An isoleucine on a helix of the target, RNA polymerase subunit sigma-54 from Bacteroidota, offers a hydrophobic foothold in a site crowded with charges. Beside it runs a strand whose backbone edge is open for hydrogen bonding.

Target sequence: MTINIQSINFTADGKLIDFAKKKIEKLEQFYDKILSAEVVFKVENASDRINKFAEIKLRIVGDDVIVKKTCKTFEEAIDLNVRAAERILKKHKETSDN

Starting design, a minibinder of 73 residues: QFGAELALDKRGEIFILRYRGRNYWMDAETVLDVREEDSGDVARMMRMMRPAARARGRERRRLVRRLRREFAQ

A model of the two together, with the target as the first chain:
């Protein structure tokens, strides 16, 4: 699985990048049909503390899984996104198993 | 309008949008987080799905049935 991470309007540190990669790689342990993961981090232009946006798009043959969330931290957003992606992947596997 | 198909999973929790030969699987929180500045037909359809994403149960299913007719044209 190829993992591409980009950040918009800030520079993501190596610890955040490593955290995101490790969390996303756990998905591959259960779902070997994932071709790539595109991750976008962004600091939203909001006046409150809940302004750390993360999006994960997983590419599977013929299908995409899209999860995104804005949280107080990028790590929380990634963790919640990965949990949501896991639920969606389980459903996808059920539908594609004959 | 789009020539797209919209469905929910059996539990009514996951939106599945088929458009131009691809399926896009997303949860309600993802639909609600779609941005006004996001471009393209999938983003436009996600913005139209917001009321269904805010709703639950029977109301969500009702709104999805209505959207299915709009998206299919």
């Amino acid at each position: 699985m190829t993992i591409n991470i980009q950040s918009i309007n800030f520079t993501a540190d190596g610890k955040l990048i490593d955290f995101a990669k490790k969390k996303i790689e756990k998905l591959e342990q259960f779902y070997d049909k994932i071709l790539s993961a595109e991750v976008v981090f962004k600091v939203e232009n909001a006046s409150d503390r809940i302004n750390k946006f993360a999006e994960i798009k997983l590419r599977i043959v013929g299908d995409d899984v899209i999860v995104k969330k804005t949280c107080k931290t990028f790590e929380e957003a990634i963790d919640l996104n990965v949990r949501a992606a896991e639920r969606i992947l389980k459903k996808h596997k059920e539908t594609s198993d004959n | 309008q789009f020539g797209a198909e919209l469905a929910l999973d059996k539990r009514g929790e996951i939106f599945i949008l088929r458009y131009r030969g691809r399926n896009y699987w997303m949860d309600a929180e993802t639909v609600l987080d779609v941005r006004e500045e996001d471009s393209g037909d999938v983003a436009r359809m996600m913005r139209m799905m917001r009321p269904a994403a805010r709703a639950r149960g029977r109301e969500r299913r009702r709104l999805v049935r209505r959207l299915r007719r709009e998206f299919a044209q």

That isoleucine is the target's Ile88, and binder Ile14 and Trp25 rest against it. The binder's third strand pairs with the target backbone from Gly62 to Ile66, while its first helix and the following loop reach toward target Lys68, Thr70 and Glu44. Every structure here is a prediction, and every outcome comes from comparing modelled interfaces, with nothing measured. Each mutant is built on the working design, the best one so far.

## Mutant 1: M26I

Binder Met26, on the third strand, only grazes target Ile66 and Ile88. With M26I, the mutant scores level with the working design. Isoleucine still brushes Ile66, and binder Trp25 adds a hydrogen bond to target Asp63. Branched side chains generally suit strands, but this one probably touches too little to matter. Met26 stays.

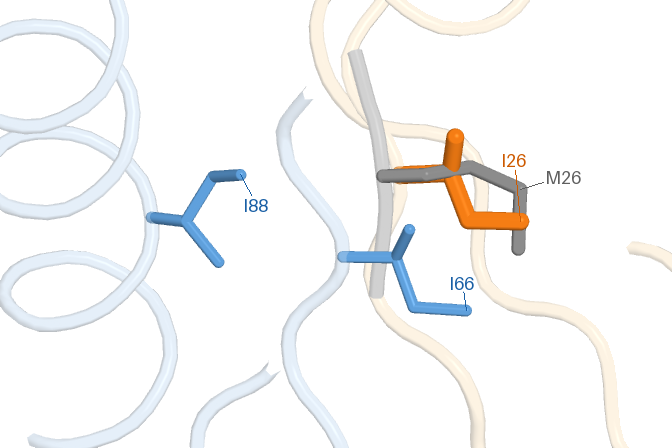
M26I near target Ile66 and Ile88, with the old side chain gray, the new one orange and target residues blue. These views use one predicted model apiece and draw its polar contacts as dashes; the text counts only contacts that most of the models share.

## Mutant 2: R22H+R35N

Binder Arg22 forms a salt bridge with target Asp64 and bonds to the Asp63 backbone, though it lies near the positive Arg59. In the binder loop, Arg35 pairs with target Glu44 and hydrogen-bonds to Thr70. Replacing both is predicted to weaken binding. His22 and Asn35 offer the same acids hydrogen bonds in place of salt bridges. Lost charge pairing may be the cost, but neither edit can be singled out, and both are dropped.

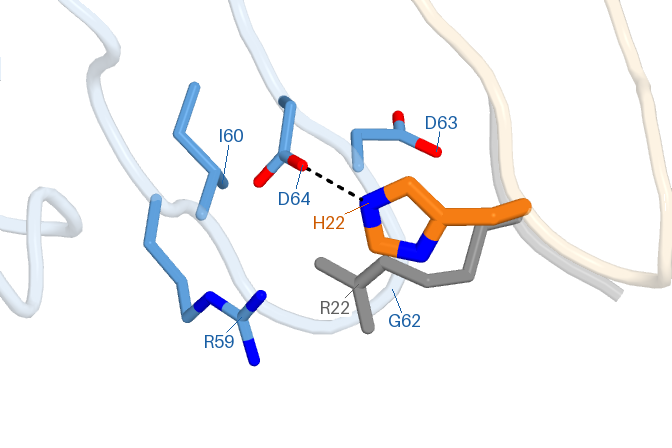
R22H among target Arg59, Gly62, Asp63 and Asp64.

## Mutant 3: Y24E+M26I

This mutant combines M26I with a change at binder Tyr24, a strand residue that leans on target Asp64. The prediction hardly moves. Glu24 lies against Asp64 and Ile66, so the added packing may offset the repulsion between neighbouring acids, while Ile26 remains peripheral. Neither edit is kept.

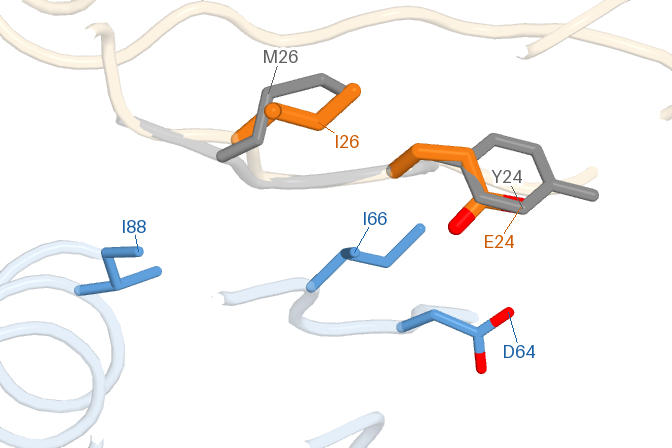
Y24E+M26I beside target Asp64, Ile66 and Ile88.

## Mutant 4: D27E

Binder Asp27 sits in a loop and skims Ala84, Arg87 and Ile88 on the target helix. Lengthened by one carbon to glutamate, it gives a mutant that scores below the working design. Glu27 gains a salt bridge to Arg87 and closer packing, but binder Thr30 loses contacts with target Val67 and the Lys68 backbone, and binder Arg35 lets go of target Thr70. The local gain seems to unsettle neighbouring contacts, and Asp27 stays.

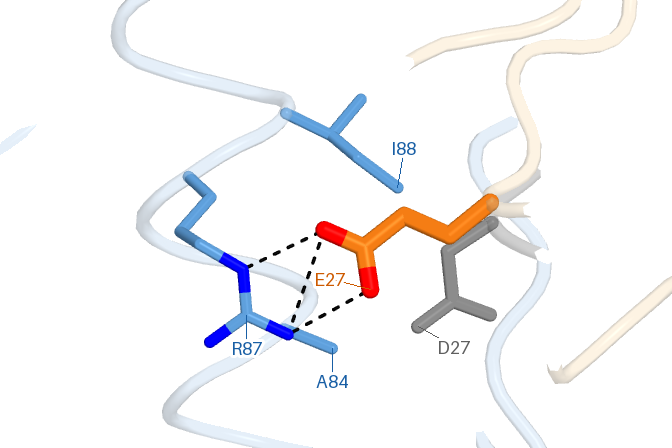
D27E facing target Ala84, Arg87 and Ile88.

## Mutant 5: T30S

In the binder's first helix, Thr30 lies along target Ile66, Val67 and Lys68, hydrogen-bonding to the backbone there. T30S, which removes a methyl group, is predicted to strengthen binding. Ser30 retains the Val67 contact and the bond to Lys68, and binder Asp33 now reaches the backbone of target Thr70. A smaller side chain may let the helix settle closer to the strand. T30S joins the working design.

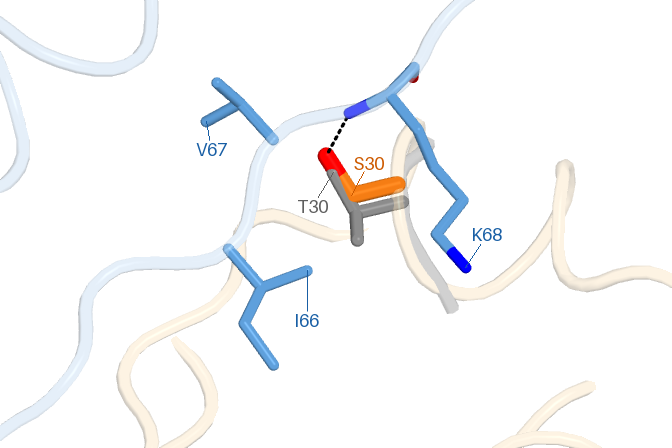
T30S against target Ile66, Val67 and Lys68.

## Mutant 6: N23S+W25H

Both edits fall on the binder's pairing strand. Asn23 hydrogen-bonds to target Asp63, as does Trp25, which also spreads over target Val65, Ile88, Lys91 and His92. The mutant scores far below the working design. Backbone pairing survives, but both bonds to Asp63 disappear and His25 no longer reaches Lys91. The smaller side chains probably cover this surface less well, though their shares of the loss are unknown. Both edits are discarded.

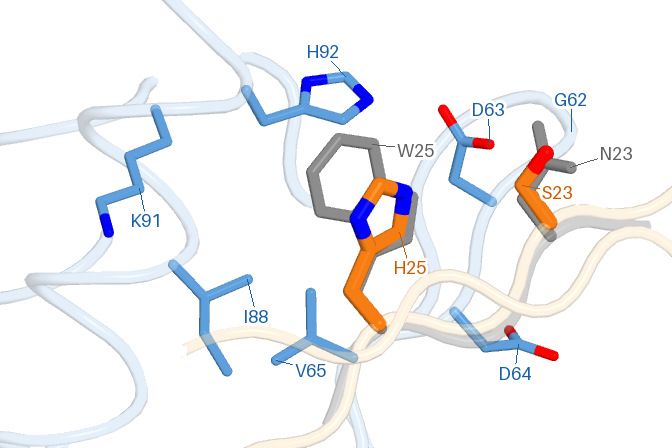
N23S+W25H with target Asp63, Val65, Ile88, Lys91 and His92.

## Mutant 7: R35Q+E70I

Binder Arg35 now rests on target Phe53 and makes its salt bridge with Glu44, while Glu70, in the binder's third helix, has no lasting contact with the target. Together the edits score above the working design. Gln35 hydrogen-bonds to target Lys42 and Glu44 and keeps the Phe53 contact, whereas Ile70 stays out of the interface. An amide both donates and accepts hydrogen bonds, which may suit this patch of mixed charge, although this mutant cannot separate the edits. Both are carried forward.

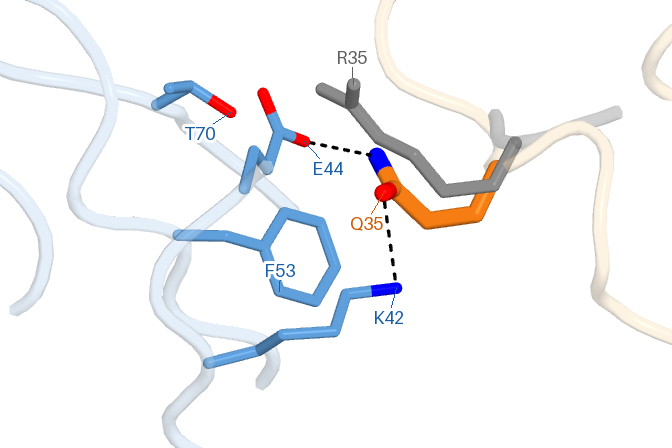
R35Q near target Lys42, Glu44, Phe53 and Thr70.

## Mutant 8: S30T

Binder Ser30 touches target Val67 and Lys68 and bonds to the latter's backbone. Restoring threonine is predicted to weaken binding. Thr30 adds contact with target Ile66, but binder Asp33 loses its bond to the target Thr70 backbone, and binder Gln35 parts from target Lys42. The methyl group again appears to hold later residues away from their partners. Ser30 stays.

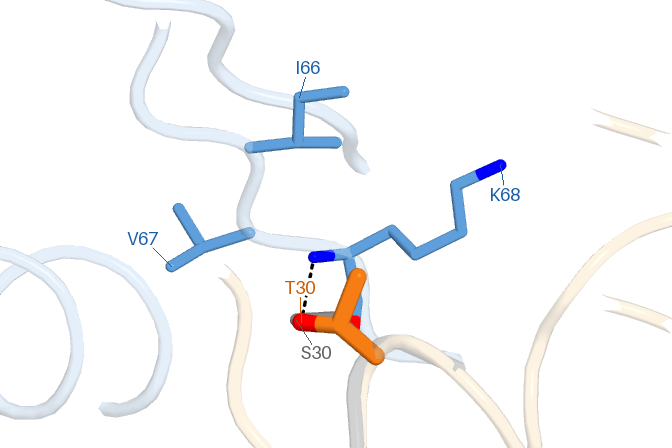
S30T beside target Ile66, Val67 and Lys68.

## Mutant 9: W25Y

W25Y exchanges one aromatic for another where the binder strand meets target Asp63, Val65, Ile88 and His92. The result is a large predicted weakening of binding. Tyr25 touches the same residues and preserves the backbone pairing, so its contacts do not explain the size of the loss. Perhaps the broader indole fills the space between strand and helix more completely. Trp25 is retained.

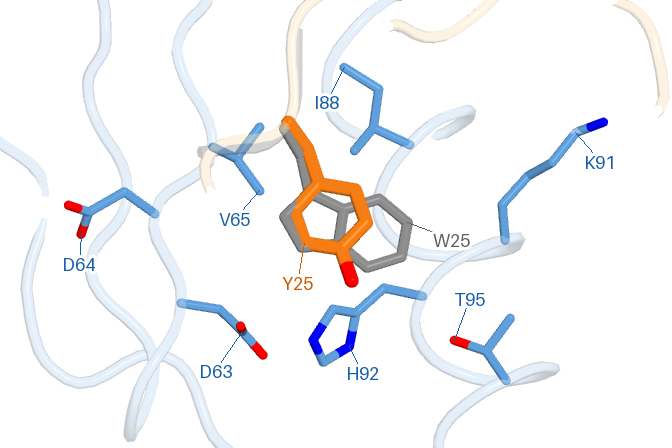
W25Y among target Asp63, Val65, Ile88 and His92.

## Mutant 10: V34F+Q35F

Phenylalanines replace two binder loop residues: Val34, which touches target Lys68, and Gln35, which engages target Lys42, Glu44 and Phe53. This mutant scores far below the working design. Phe34 lies on target Ile66 instead, and Phe35 finds no stable partner. Added bulk and lost hydrogen bonds may together shift the binder. Neither edit is adopted.

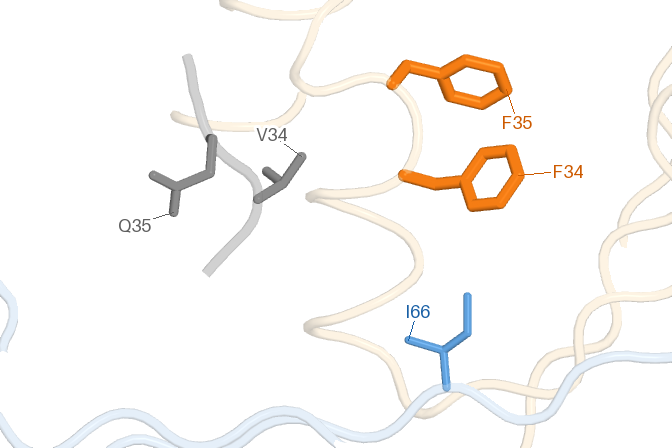
V34F+Q35F with target Ile66, the old binder superimposed on the new pose.

## Mutant 11: W25Y+Q35S

Here tyrosine replaces binder Trp25 over target Val65 and Ile88, and serine replaces binder Gln35 beside target Lys42 and Glu44. Binding is predicted to weaken greatly. Tyr25 keeps the same neighbours, but Ser35 only grazes Lys42. Since W25Y alone brings a large loss, the serine's part cannot be read from this pair. The working design is unchanged.

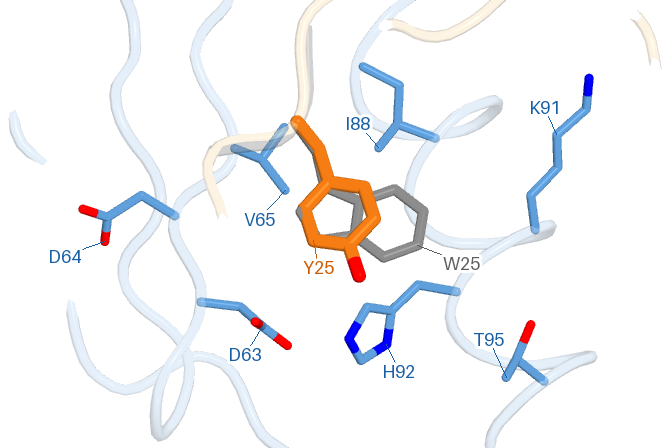
W25Y in the double mutant, with target Val65, Ile88, Lys91 and His92.

## Mutant 12: S30Y

S30Y puts an aromatic ring where binder Ser30 meets target Val67 and the Lys68 backbone. It scores far below the working design. The binder can no longer be placed reliably, so there are no new contacts to interpret. If even threonine is a tight fit here, tyrosine probably has no room at all. The edit is dropped.

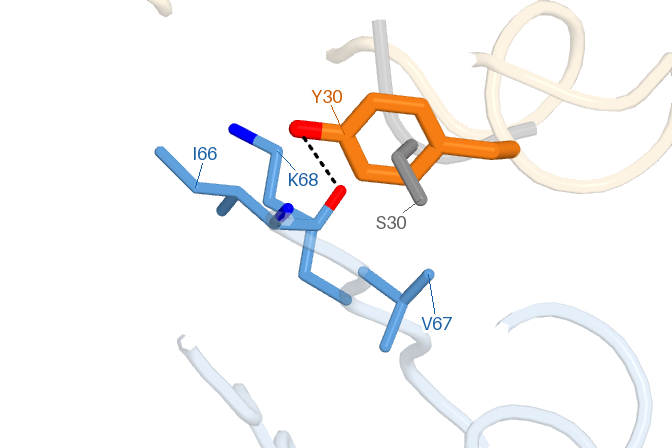
S30Y with target Ile66, Val67 and Lys68.

## Mutant 13: D33Q

Asp33, in the binder's first helix, touches target Phe53, Lys68 and Lys69, hydrogen-bonds to Thr70 and sits near the acidic Glu44. D33Q is predicted to strengthen binding. Gln33 touches less, keeping the Lys68 contact and a hydrogen bond to Thr70, while binder Glu29 settles against target Lys69. The likely benefit is that a neutral amide still bonds without repelling Glu44. The working design takes on D33Q.

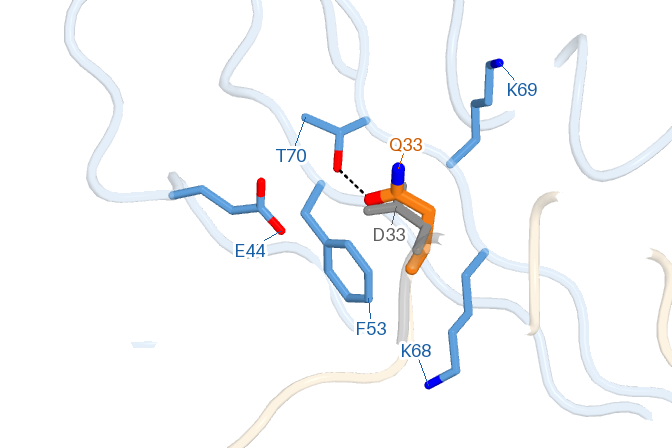
D33Q amid target Glu44, Phe53, Lys68, Lys69 and Thr70.

## Mutant 14: Q35R

Arginine returns to binder position 35, where glutamine links target Lys42 and Glu44 beside Phe53. The mutant scores far below the working design. Arg35 ends up faintly touching target Asp63, at the other end of the site, which suggests a displaced binder. Its length, or its charge near Lys42, may be responsible. Gln35 stays, and because binder Ile70 is present on both sides of this comparison, the result supports a role for glutamine in mutant 7.

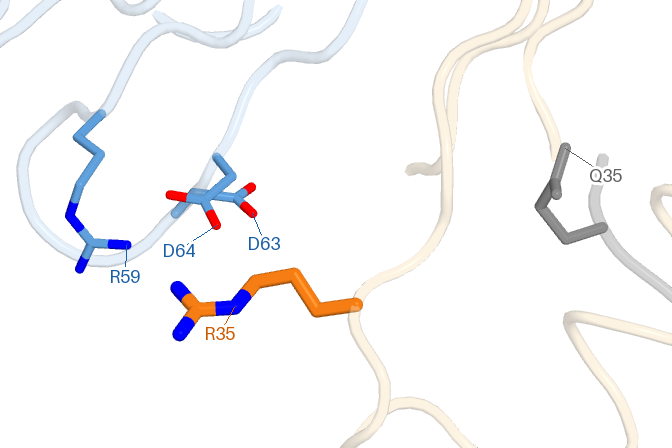
Q35R with target Arg59, Asp63 and Asp64, the old binder overlaid on the new pose.

## Mutant 15: Y24F

Y24F removes the hydroxyl from binder Tyr24, which now lies against target Asp64 and Ile66. Predicted binding is essentially unchanged. Phe24 keeps only the Asp64 contact. Together with the earlier glutamate, this suggests a tolerant position where the hydroxyl adds little. Tyr24 remains.

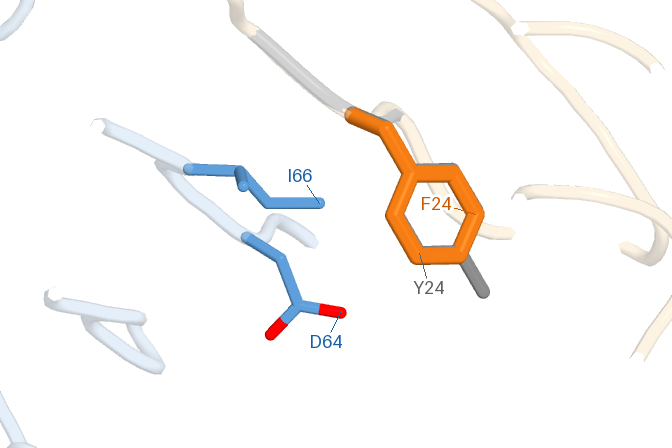
Y24F next to target Asp64 and Ile66.

## Mutant 16: Q35S

On its own, Q35S shortens the binder side chain that reaches target Lys42, Glu44 and Phe53. It scores below the working design. Ser35 makes no persistent contact, and binder Glu37 loses its salt bridge to Lys42. Serine is polar but apparently too short to span the gap, and the edit is set aside.

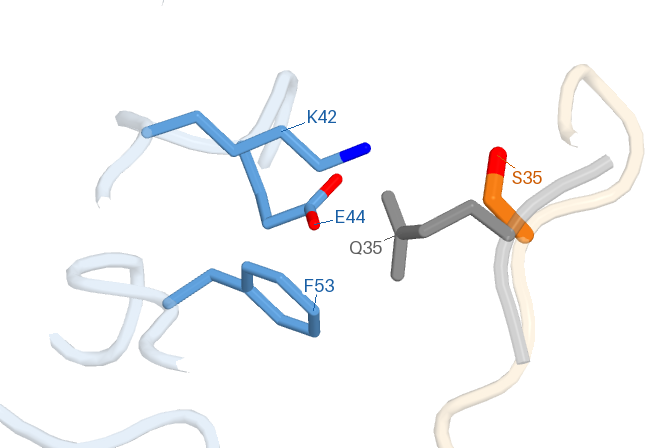
Q35S near target Lys42, Glu44 and Phe53.

## Mutant 17: Q35Y

Q35Y offers a ring and a hydroxyl in place of the binder amide that bonds to target Lys42 and Glu44. It is predicted to weaken binding sharply. Tyr35 merely brushes Glu44, and farther off, binder Arg22 loses contact with target Gly62 and the Asp63 backbone. The rigid ring probably cannot reproduce glutamine's bonding geometry. Gln35 is kept.

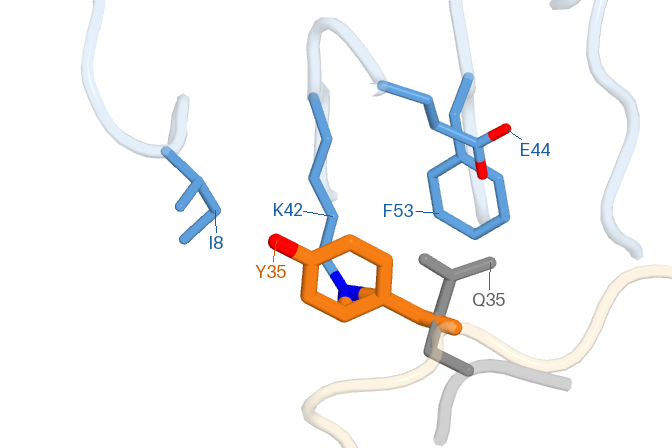
Q35Y with target Ile8, Lys42, Glu44 and Phe53.

## What the predictions favor

The best design overall is mutant 13, which carries T30S+D33Q+R35Q+E70I. It scores far above the starting design, and its interface is predicted with confidence.

Final sequence: QFGAELALDKRGEIFILRYRGRNYWMDAESVLQVQEEDSGDVARMMRMMRPAARARGRERRRLVRRLRRIFAQ

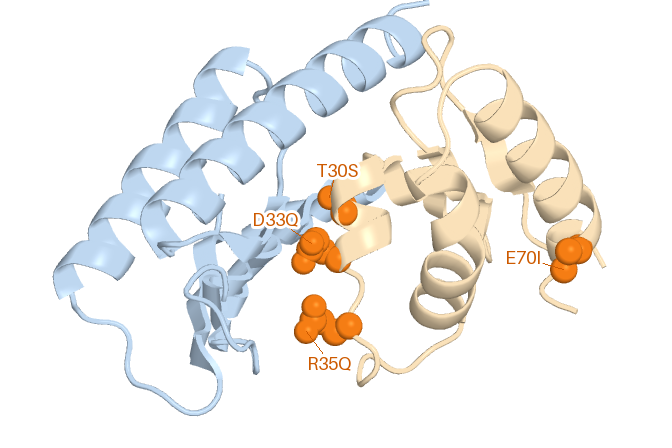
The final complex, with the target pale blue, the binder pale orange and side chains that differ from the start as orange spheres.

The predictions favor a binder strand that pairs with target Gly62, Asp64 and Ile66 through the backbone of positions 23 and 25, with tryptophan at 25 covering target Val65, Ile88, Lys91 and His92. Binder Arg22 meets target Asp64, and binder Glu29, Glu37 and Asp38 pair with target Lys69, Lys42 and Lys68, although none of these binder residues is edited alone. Binder positions 24 and 26 tolerate the replacements tried.

Farther along, the preference is for a small serine at binder position 30, bonding to the target backbone, and for neutral glutamines at 33 and 35, the first reaching target Thr70 and the second linking target Lys42 and Glu44. The models argue against a smaller ring at 25, a longer acid at 27, extra bulk at 30, a negative charge at 33, and a short, aromatic or positively charged side chain at 35.